# Designing a minibinder against an activator of Hsp90 ATPase

The target was an activator of Hsp90 ATPase from Hyphomicrobiales, possibly a single domain of it. Its site was an aromatic pocket built largely from helices and strands, bordered by an acidic loop and a basic rim.

Target sequence: MNQLASVSKYAALRGGDTLVFNRDLPAEVDTVWSWLTEAKLRRQWLADGNMELAKGAGFELVWRNEQLSEPADQIGEPSDSEHSMQSAITEIDPGHLISFTWANTDGVTFTLEDKVGGTELKVVHKKLPDHNTLLSIAAGWHAHLDILVSRLRGETPVPFWDAWRQLKSDYEQRIAA

Starting binder, 76 residues: MTPEDERRLEELLERLERAEASGAPRAEVARAFREFQRAFEEVSARYDTSEFFDRALERSAKSDYLQYYLTFVRGR

Backbone model:
């Protein structure tokens, strides 16, 4: 079976420093938009943190990766293992595009496009500063996006850290230094 | 940063490395990481820690919490 001839789950690398993911999601655009922008939904696959949806608005992203395979109603409790980052929205077109800052990079853009049977999500993360960071971030987005797909399908996600560790090894083989 | 701050951060990193190498439960590893993170952010608020960051990143190959924090969450 030629799995690489279908839509690849793996990042494309542009210009040696920019990661691009494309994922076909089994949900309507409005639903996917809410999973990107509403804290109660986003914490189930990526990070908690309330967003005011306006250009220039600051917000905090809070990752609780140990919780990402738990049932939805058990996600959100503070944890000794959480990580956090301050961010700000740099561009927004509701239902279509949101861009936000990501420290030491040129930021992240989510773009949504309607498709028959669902929504295409594109994730672009620009200007990653070095190879080790590029591998780690590629594995991170891949693992988080897999969890998003599982949530949208009503399936139990794989544990984040196990997936992330395997994906780092996969990307080391796919992206030469 | 001061030599005292550097020794403190180094000691906390060594504790984290030992916890991971010994196969400690994830909660124990997470606590060791949180102690390092707090100290590192405190020092970073007052001093340029870029050189220490580079050394920590190079050592992070077998520390999921450290590597994820340094690369995915915080960055340089």
């Amino acid at each position: 079976m030629n799995q690489l001839a279908s839509v690849s789950k793996y990042a494309a690398l542009r210009g040696g420093d920019t990661l691009v993911f494309n994922r076909d999601l089994p949900a309507e655009v409005d639903t996917v938009w809410s999973w990107l922008t509403e804290a109660k939904l986003r914490r189930q696959w990526l990070a908690d943190g309330n967003m005011e949806l306006a250009k220039g608005a600051g917000f905090e992203l809070v990752w609780r990766n140990e919780q990402l395979s738990e049932p939805a109603d058990q996600i959100g409790e503070p944890s000794d293992s959480e990580h956090s980052m301050q961010s700000a929205i740099t561009e927004i077109d509701p239902g279509h595009l949101i861009s936000f800052t990501w420290a030491n990079t040129d930021g992240v853009t989510f773009t949504l496009e309607d498709k028959v049977g669902g929504t295409e999500l594109k994730v672009v993360h620009k200007k990653l500063p070095d190879h080790n960071t590029l591998l780690s971030i590629a594995a991170g987005w891949h693992a988080h996006l897999d969890i998003l797909v599982s949530r949208l399908r009503g399936e139990t996600p794989v544990p984040f850290w196990d997936a992330w560790r395997q994906l780092k090894s996969d990307y080391e083989q796919r992206i030469a230094a | 940063m001061t030599p005292e701050d550097e020794r403190r951060l180094e000691e906390l990193l060594e504790r984290l490395e030992r916890a991971e190498a010994s196969g400690a439960p994830r909660a124990e590893v997470a606590r060791a990481f949180r102690e390092f993170q707090r100290a590192f952010e405190e020092v970073s608020a007052r001093y340029d820690t870029s050189e220490f960051f580079d050394r920590a990143l190079e050592r992070s190959a077998k520390s999921d919490y450290l590597q994820y924090y340094l690369t995915f969450v915080r960055g340089r």

The binder laid helix 4 across the pocket and helix 2 beside the target's D80–E82 loop. Nobody measured binding here; all structures and outcomes came from computational prediction.

## Helix 2 and the edges of the site

The first candidate, A30->L/R74->F, was predicted to bind more weakly than the starting design. Binder A30 had rested against target S81, while R74, on helix 4, only grazed target A103 and N104. The variant could not be placed reliably. Leucine may have crowded the loop, but the two swaps could not be judged separately.

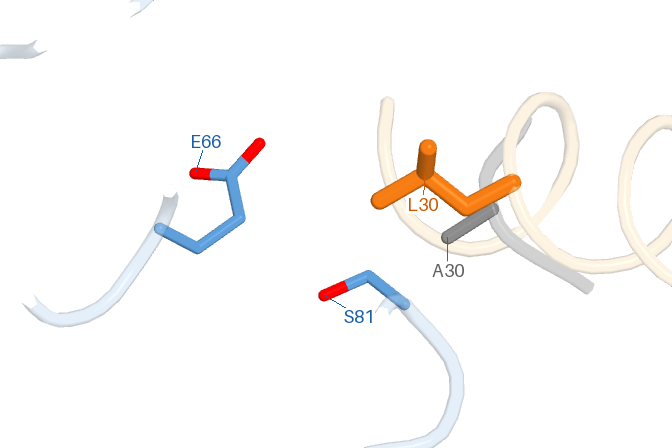
A30->L near target E66 and S81, with the old side chain gray, the new one orange and target residues blue. Dashes in these pictures mark polar contacts in a single prediction; only those that persist from model to model count as bonds in the text.

For R26->Q/Q37->R, both on helix 2, the modelled interface was likely better than that of the starting design. Binder Q37 had hardly reached the target, whereas the longer R37 hydrogen-bonded to the backbone of target E82 and lay against H83. Binder F33 also picked up target S81. These gains apparently outweighed losing two links to target E66, the salt bridge from R26 and a hydrogen bond from binder Y65. Both swaps were carried forward.

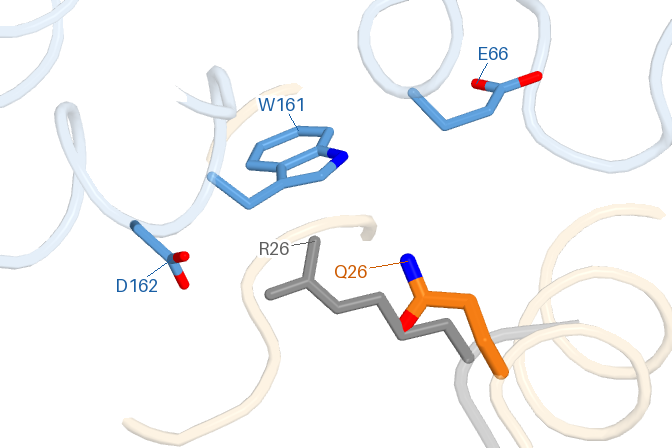
R26->Q with target E66, W161 and D162.

As far as binding went, F33->L/D64->N was predicted to be highly detrimental compared with the best design so far. Binder F33 had touched target S81, and D64, on helix 4, had sat against target W161 and W164 while pairing with R165. No dependable binding mode remained. Removing the acid was a plausible cause, though shrinking F33 could also have contributed.

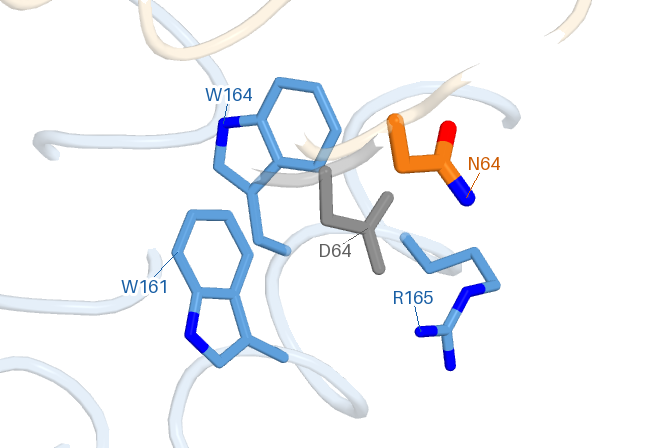
D64->N with target W161, W164 and R165.

The E58->A candidate was expected to bind far more strongly than the best design so far, and the swap was kept. Neither side chain at this helix 3 position made lasting contact with the target, so contacts did not explain the gain. Alanine favors helices and may have steadied the binder's fold.

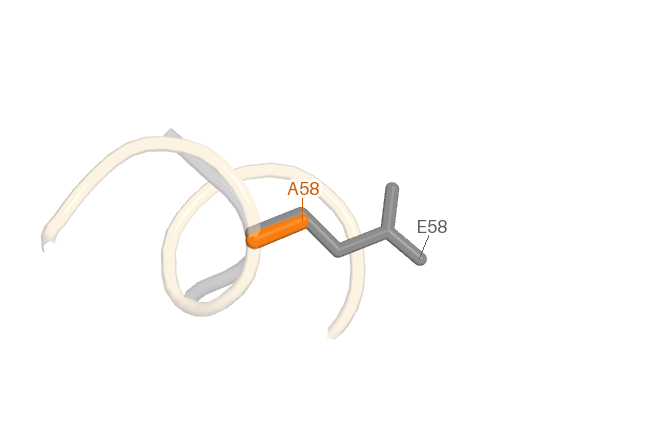
E58->A, with no target residue close enough to be drawn.

## Helix 4 and the aromatic pocket

With F72->L, the predicted interface was much worse than that of the best design so far. Binder F72 had nestled among target W63, W102, I137, G140, W141 and H144, with a backbone hydrogen bond to W102. The variant found no convincing position on the target. Leucine is hydrophobic too, but it probably could not fill this pocket as a broad, flat ring did.

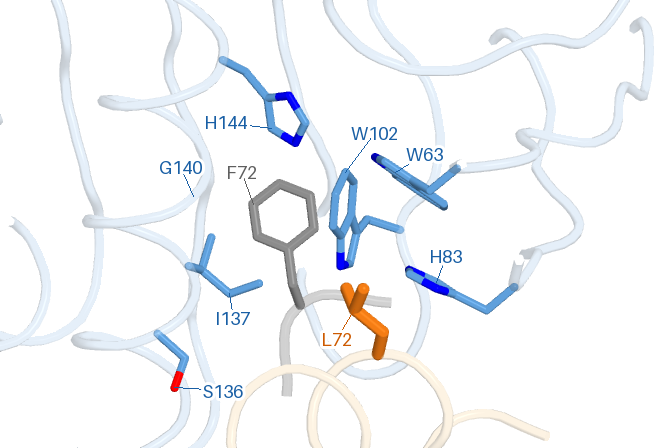
F72->L among target residues including W63, W102, I137, G140 and H144.

For predicted binding, R74->Q was strongly detrimental. The binder's arginine had merely brushed target A103, and glutamine just brushed N104. Nearby, however, binder F72 lost its contacts with target G140, W141 and H144. This suggested that a residue with little contact of its own could help keep a neighbor seated.

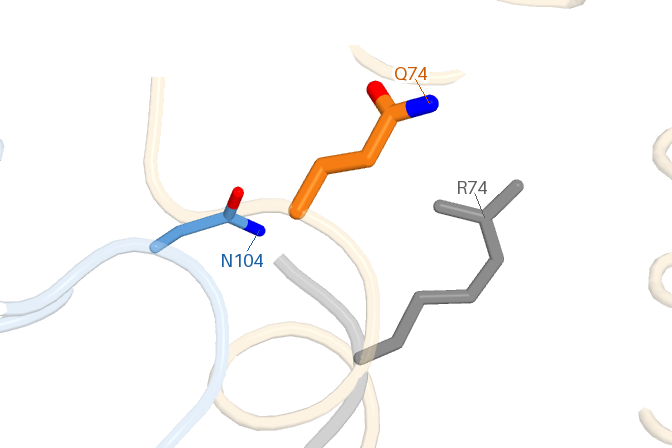
R74->Q near target N104, with the old binder laid onto the new pose.

The D64->N/F72->L candidate was predicted to bind far more weakly than the best design so far. It removed both the acid that paired with target R165 and the ring that filled the pocket, and no reliable complex emerged. Since F72->L alone had already been very costly, this revealed little about asparagine at binder position 64.

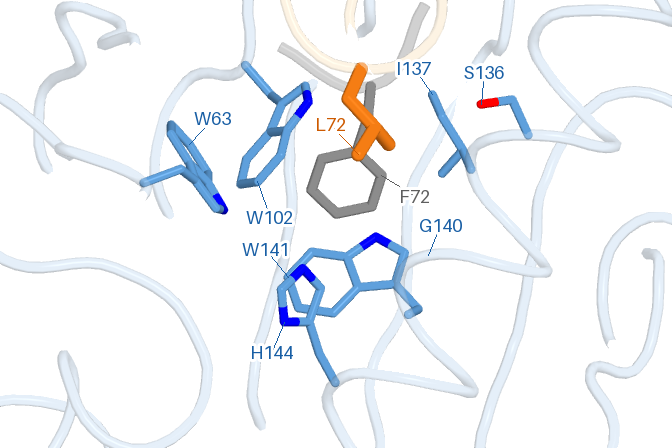
F72->L near target W63, W102, W141 and H144, with the variant laid onto the earlier design's pose.

## Polar contacts around the pocket

The computed interface for Q67->E was about equal to that of the best design so far, and the swap was not kept. On helix 4, glutamate still lay against target W164, replaced a hydrogen bond to K168 with a salt bridge, and added a hydrogen bond to S136. The cost of stripping water from a charged group may have offset those gains.

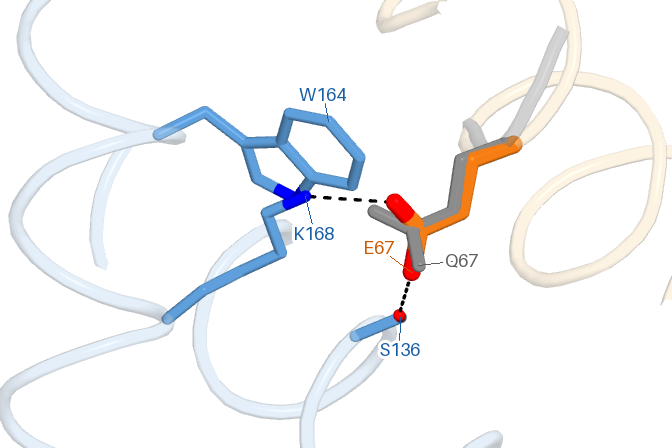
Q67->E with target S136, W164 and K168.

In terms of modelled binding, R37->Q/Y47->E was a large setback. Binder Q37 lost arginine's hydrogen bond to the target E82 backbone and its contact with H83. Binder F33 also came away from target S81, and binder Y68 from target W63. Position 47, in a binder loop, had no persistent target contact either way. The contacts therefore pointed toward the loss of R37, although Y47->E might have disturbed the fold.

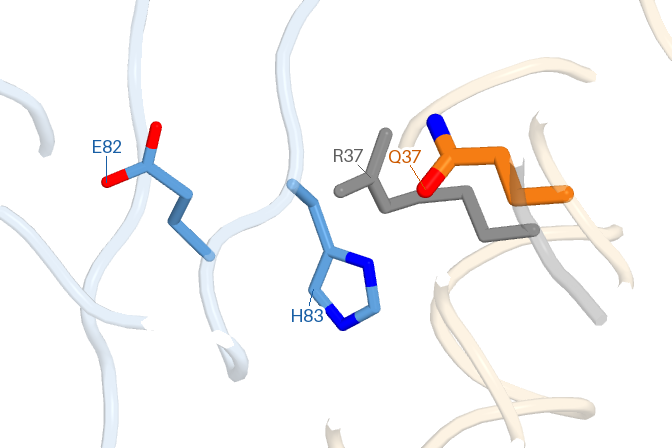
R37->Q with target E82 and H83.

The D64->W candidate was expected to show much weaker binding than the best design so far. Aspartate had fitted against target W161 and W164 and formed a salt bridge with R165, while the variant had no trustworthy placement. More aromatic surface can look attractive beside two tryptophans, but this spot seemed to need a small side chain, a negative charge, or both.

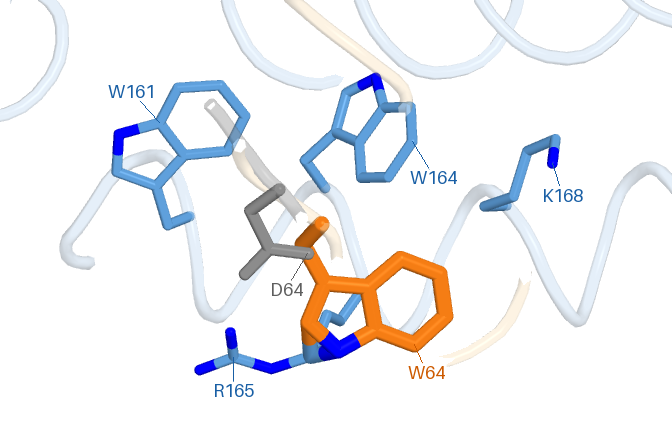
D64->W with target W161, W164, R165 and K168.

For T71->N, the modelled interface was far poorer than that of the best design so far. Binder T71 had touched target T133 and S136 and hydrogen-bonded to the latter, and the variant could not be positioned with confidence. Asparagine also makes hydrogen bonds, but its different reach and lack of a methyl group probably spoiled the fit next to binder F72.

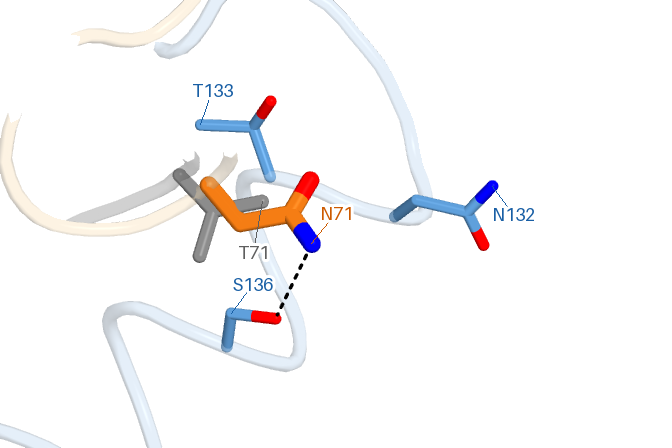
T71->N with target N132, T133 and S136.

## The acidic loop and the basic rim

As for binding the target, R34->Y/Q67->Y was predicted to be very harmful. Binder Y34 traded arginine's salt bridge with target D80 for a hydrogen bond to E66 and contact with S81. Binder Y67 lost the hydrogen bond to target K168 but bonded to N132. Binder R37 and Y68 gained hydrogen bonds too, while A30 and F33 lost their hold on the target loop. The new bonds apparently could not replace the lost charge pair and loop packing.

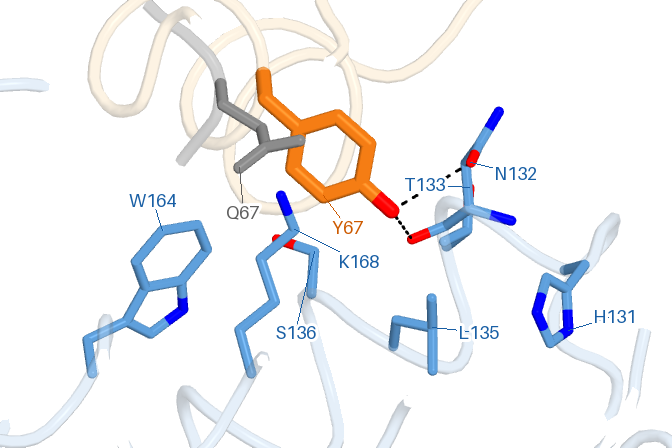
Q67->Y among target residues including N132, S136, W164 and K168.

The A30->K candidate was predicted to bind less well than the best design so far. Lysine touched target D80 and S81 just as alanine had, so the contacts offered no clear explanation. It gained no salt bridge despite the nearby acid. Together with the earlier leucine candidate, this hinted that a small side chain suited the position.

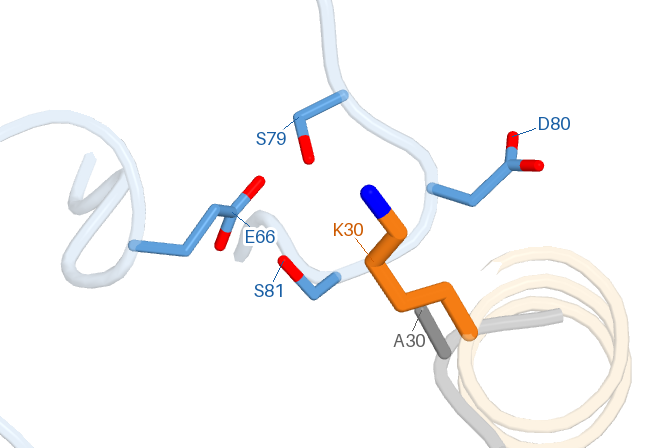
A30->K with target E66, S79, D80 and S81.

The computed interface for F33->H/R34->E was much worse than that of the best design so far. Binder F33 had leaned on target S81 and binder R34 had paired with target D80, but the variant yielded no credible arrangement. Glutamate was probably repelled by the acidic loop, though the smaller, more polar histidine may have shared the blame.

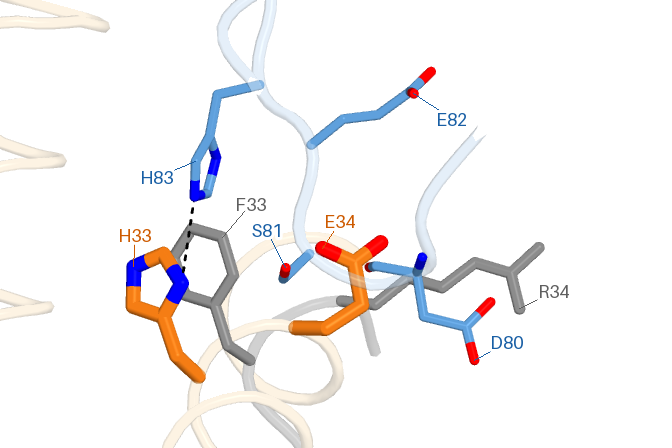
F33->H/R34->E with target D80, S81, E82 and H83.

As far as predicted binding went, Q26->R/Q67->E was beneficial, and both swaps were kept. Binder R26 restored the salt bridge to target E66, and binder Y65 again hydrogen-bonded to that residue and now rested against it. Binder E67 stayed on target W164 and paired with both R165 and K168. Because Q67->E alone had been neutral, the gain presumably came from R26 or from the combination.

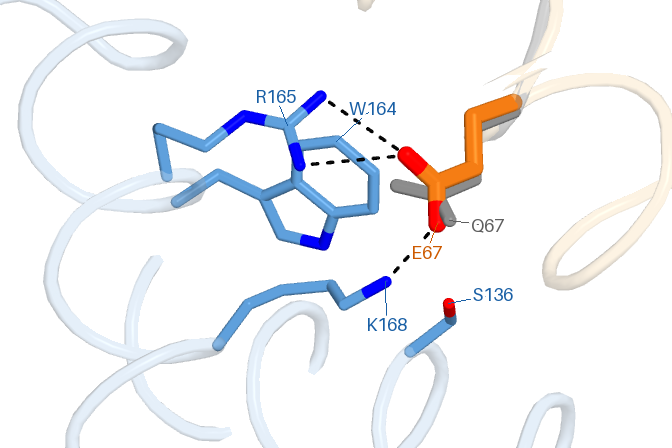
Q67->E with target S136, W164, R165 and K168.

The A61->Y/D64->R candidate was expected to bind far more weakly than the best design so far. Binder A61, on helix 3, had only skimmed target R165, while binder D64 had formed a salt bridge with it. No reliable complex was found. Arginine facing arginine probably caused repulsion, and tyrosine may have added crowding.

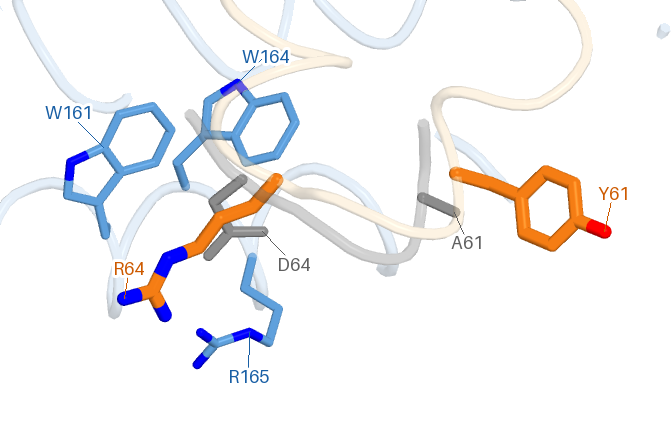
A61->Y/D64->R with target W161, W164 and R165.

## The whole interface

The best design overall carried Q37->R/E58->A/Q67->E, with position 26 back at its original arginine. Its interface was confidently modelled, and it was predicted to bind far better than the start.

Final sequence: MTPEDERRLEELLERLERAEASGAPRAEVARAFREFRRAFEEVSARYDTSEFFDRALARSAKSDYLEYYLTFVRGR

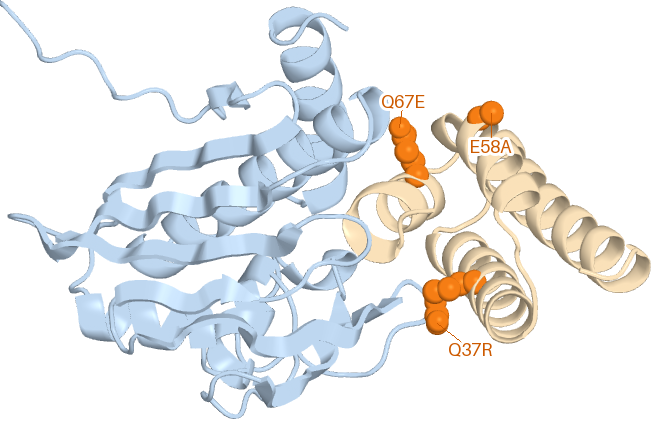
The final complex, with the target pale blue, the binder pale orange and side chains that differ from the start as orange spheres.

The predictions favored an aromatic core on binder helix 4, with F72 in the pocket and Y68, which was never swapped, hydrogen-bonding to target W63 and H144. Around that core they favored a small hydroxyl-bearing residue at 71 for target S136, a compact acid at 64 for target R165, and glutamate or glutamine at 67 for target K168. On helix 2, the preferred pattern was arginine at 26, 34 and 37, facing target E66, D80 and the E82 backbone respectively, with alanine at 30 and phenylalanine at 33. Apart from position 30, that pattern rested on paired swaps.

Binder A58 and R74 were also favored despite making little or no contact. The changes to avoid, by these predictions, were losing the ring at 72, altering the fit at 71, adding bulk at 30 or 64, and setting like charges against the target's acidic loop or basic rim.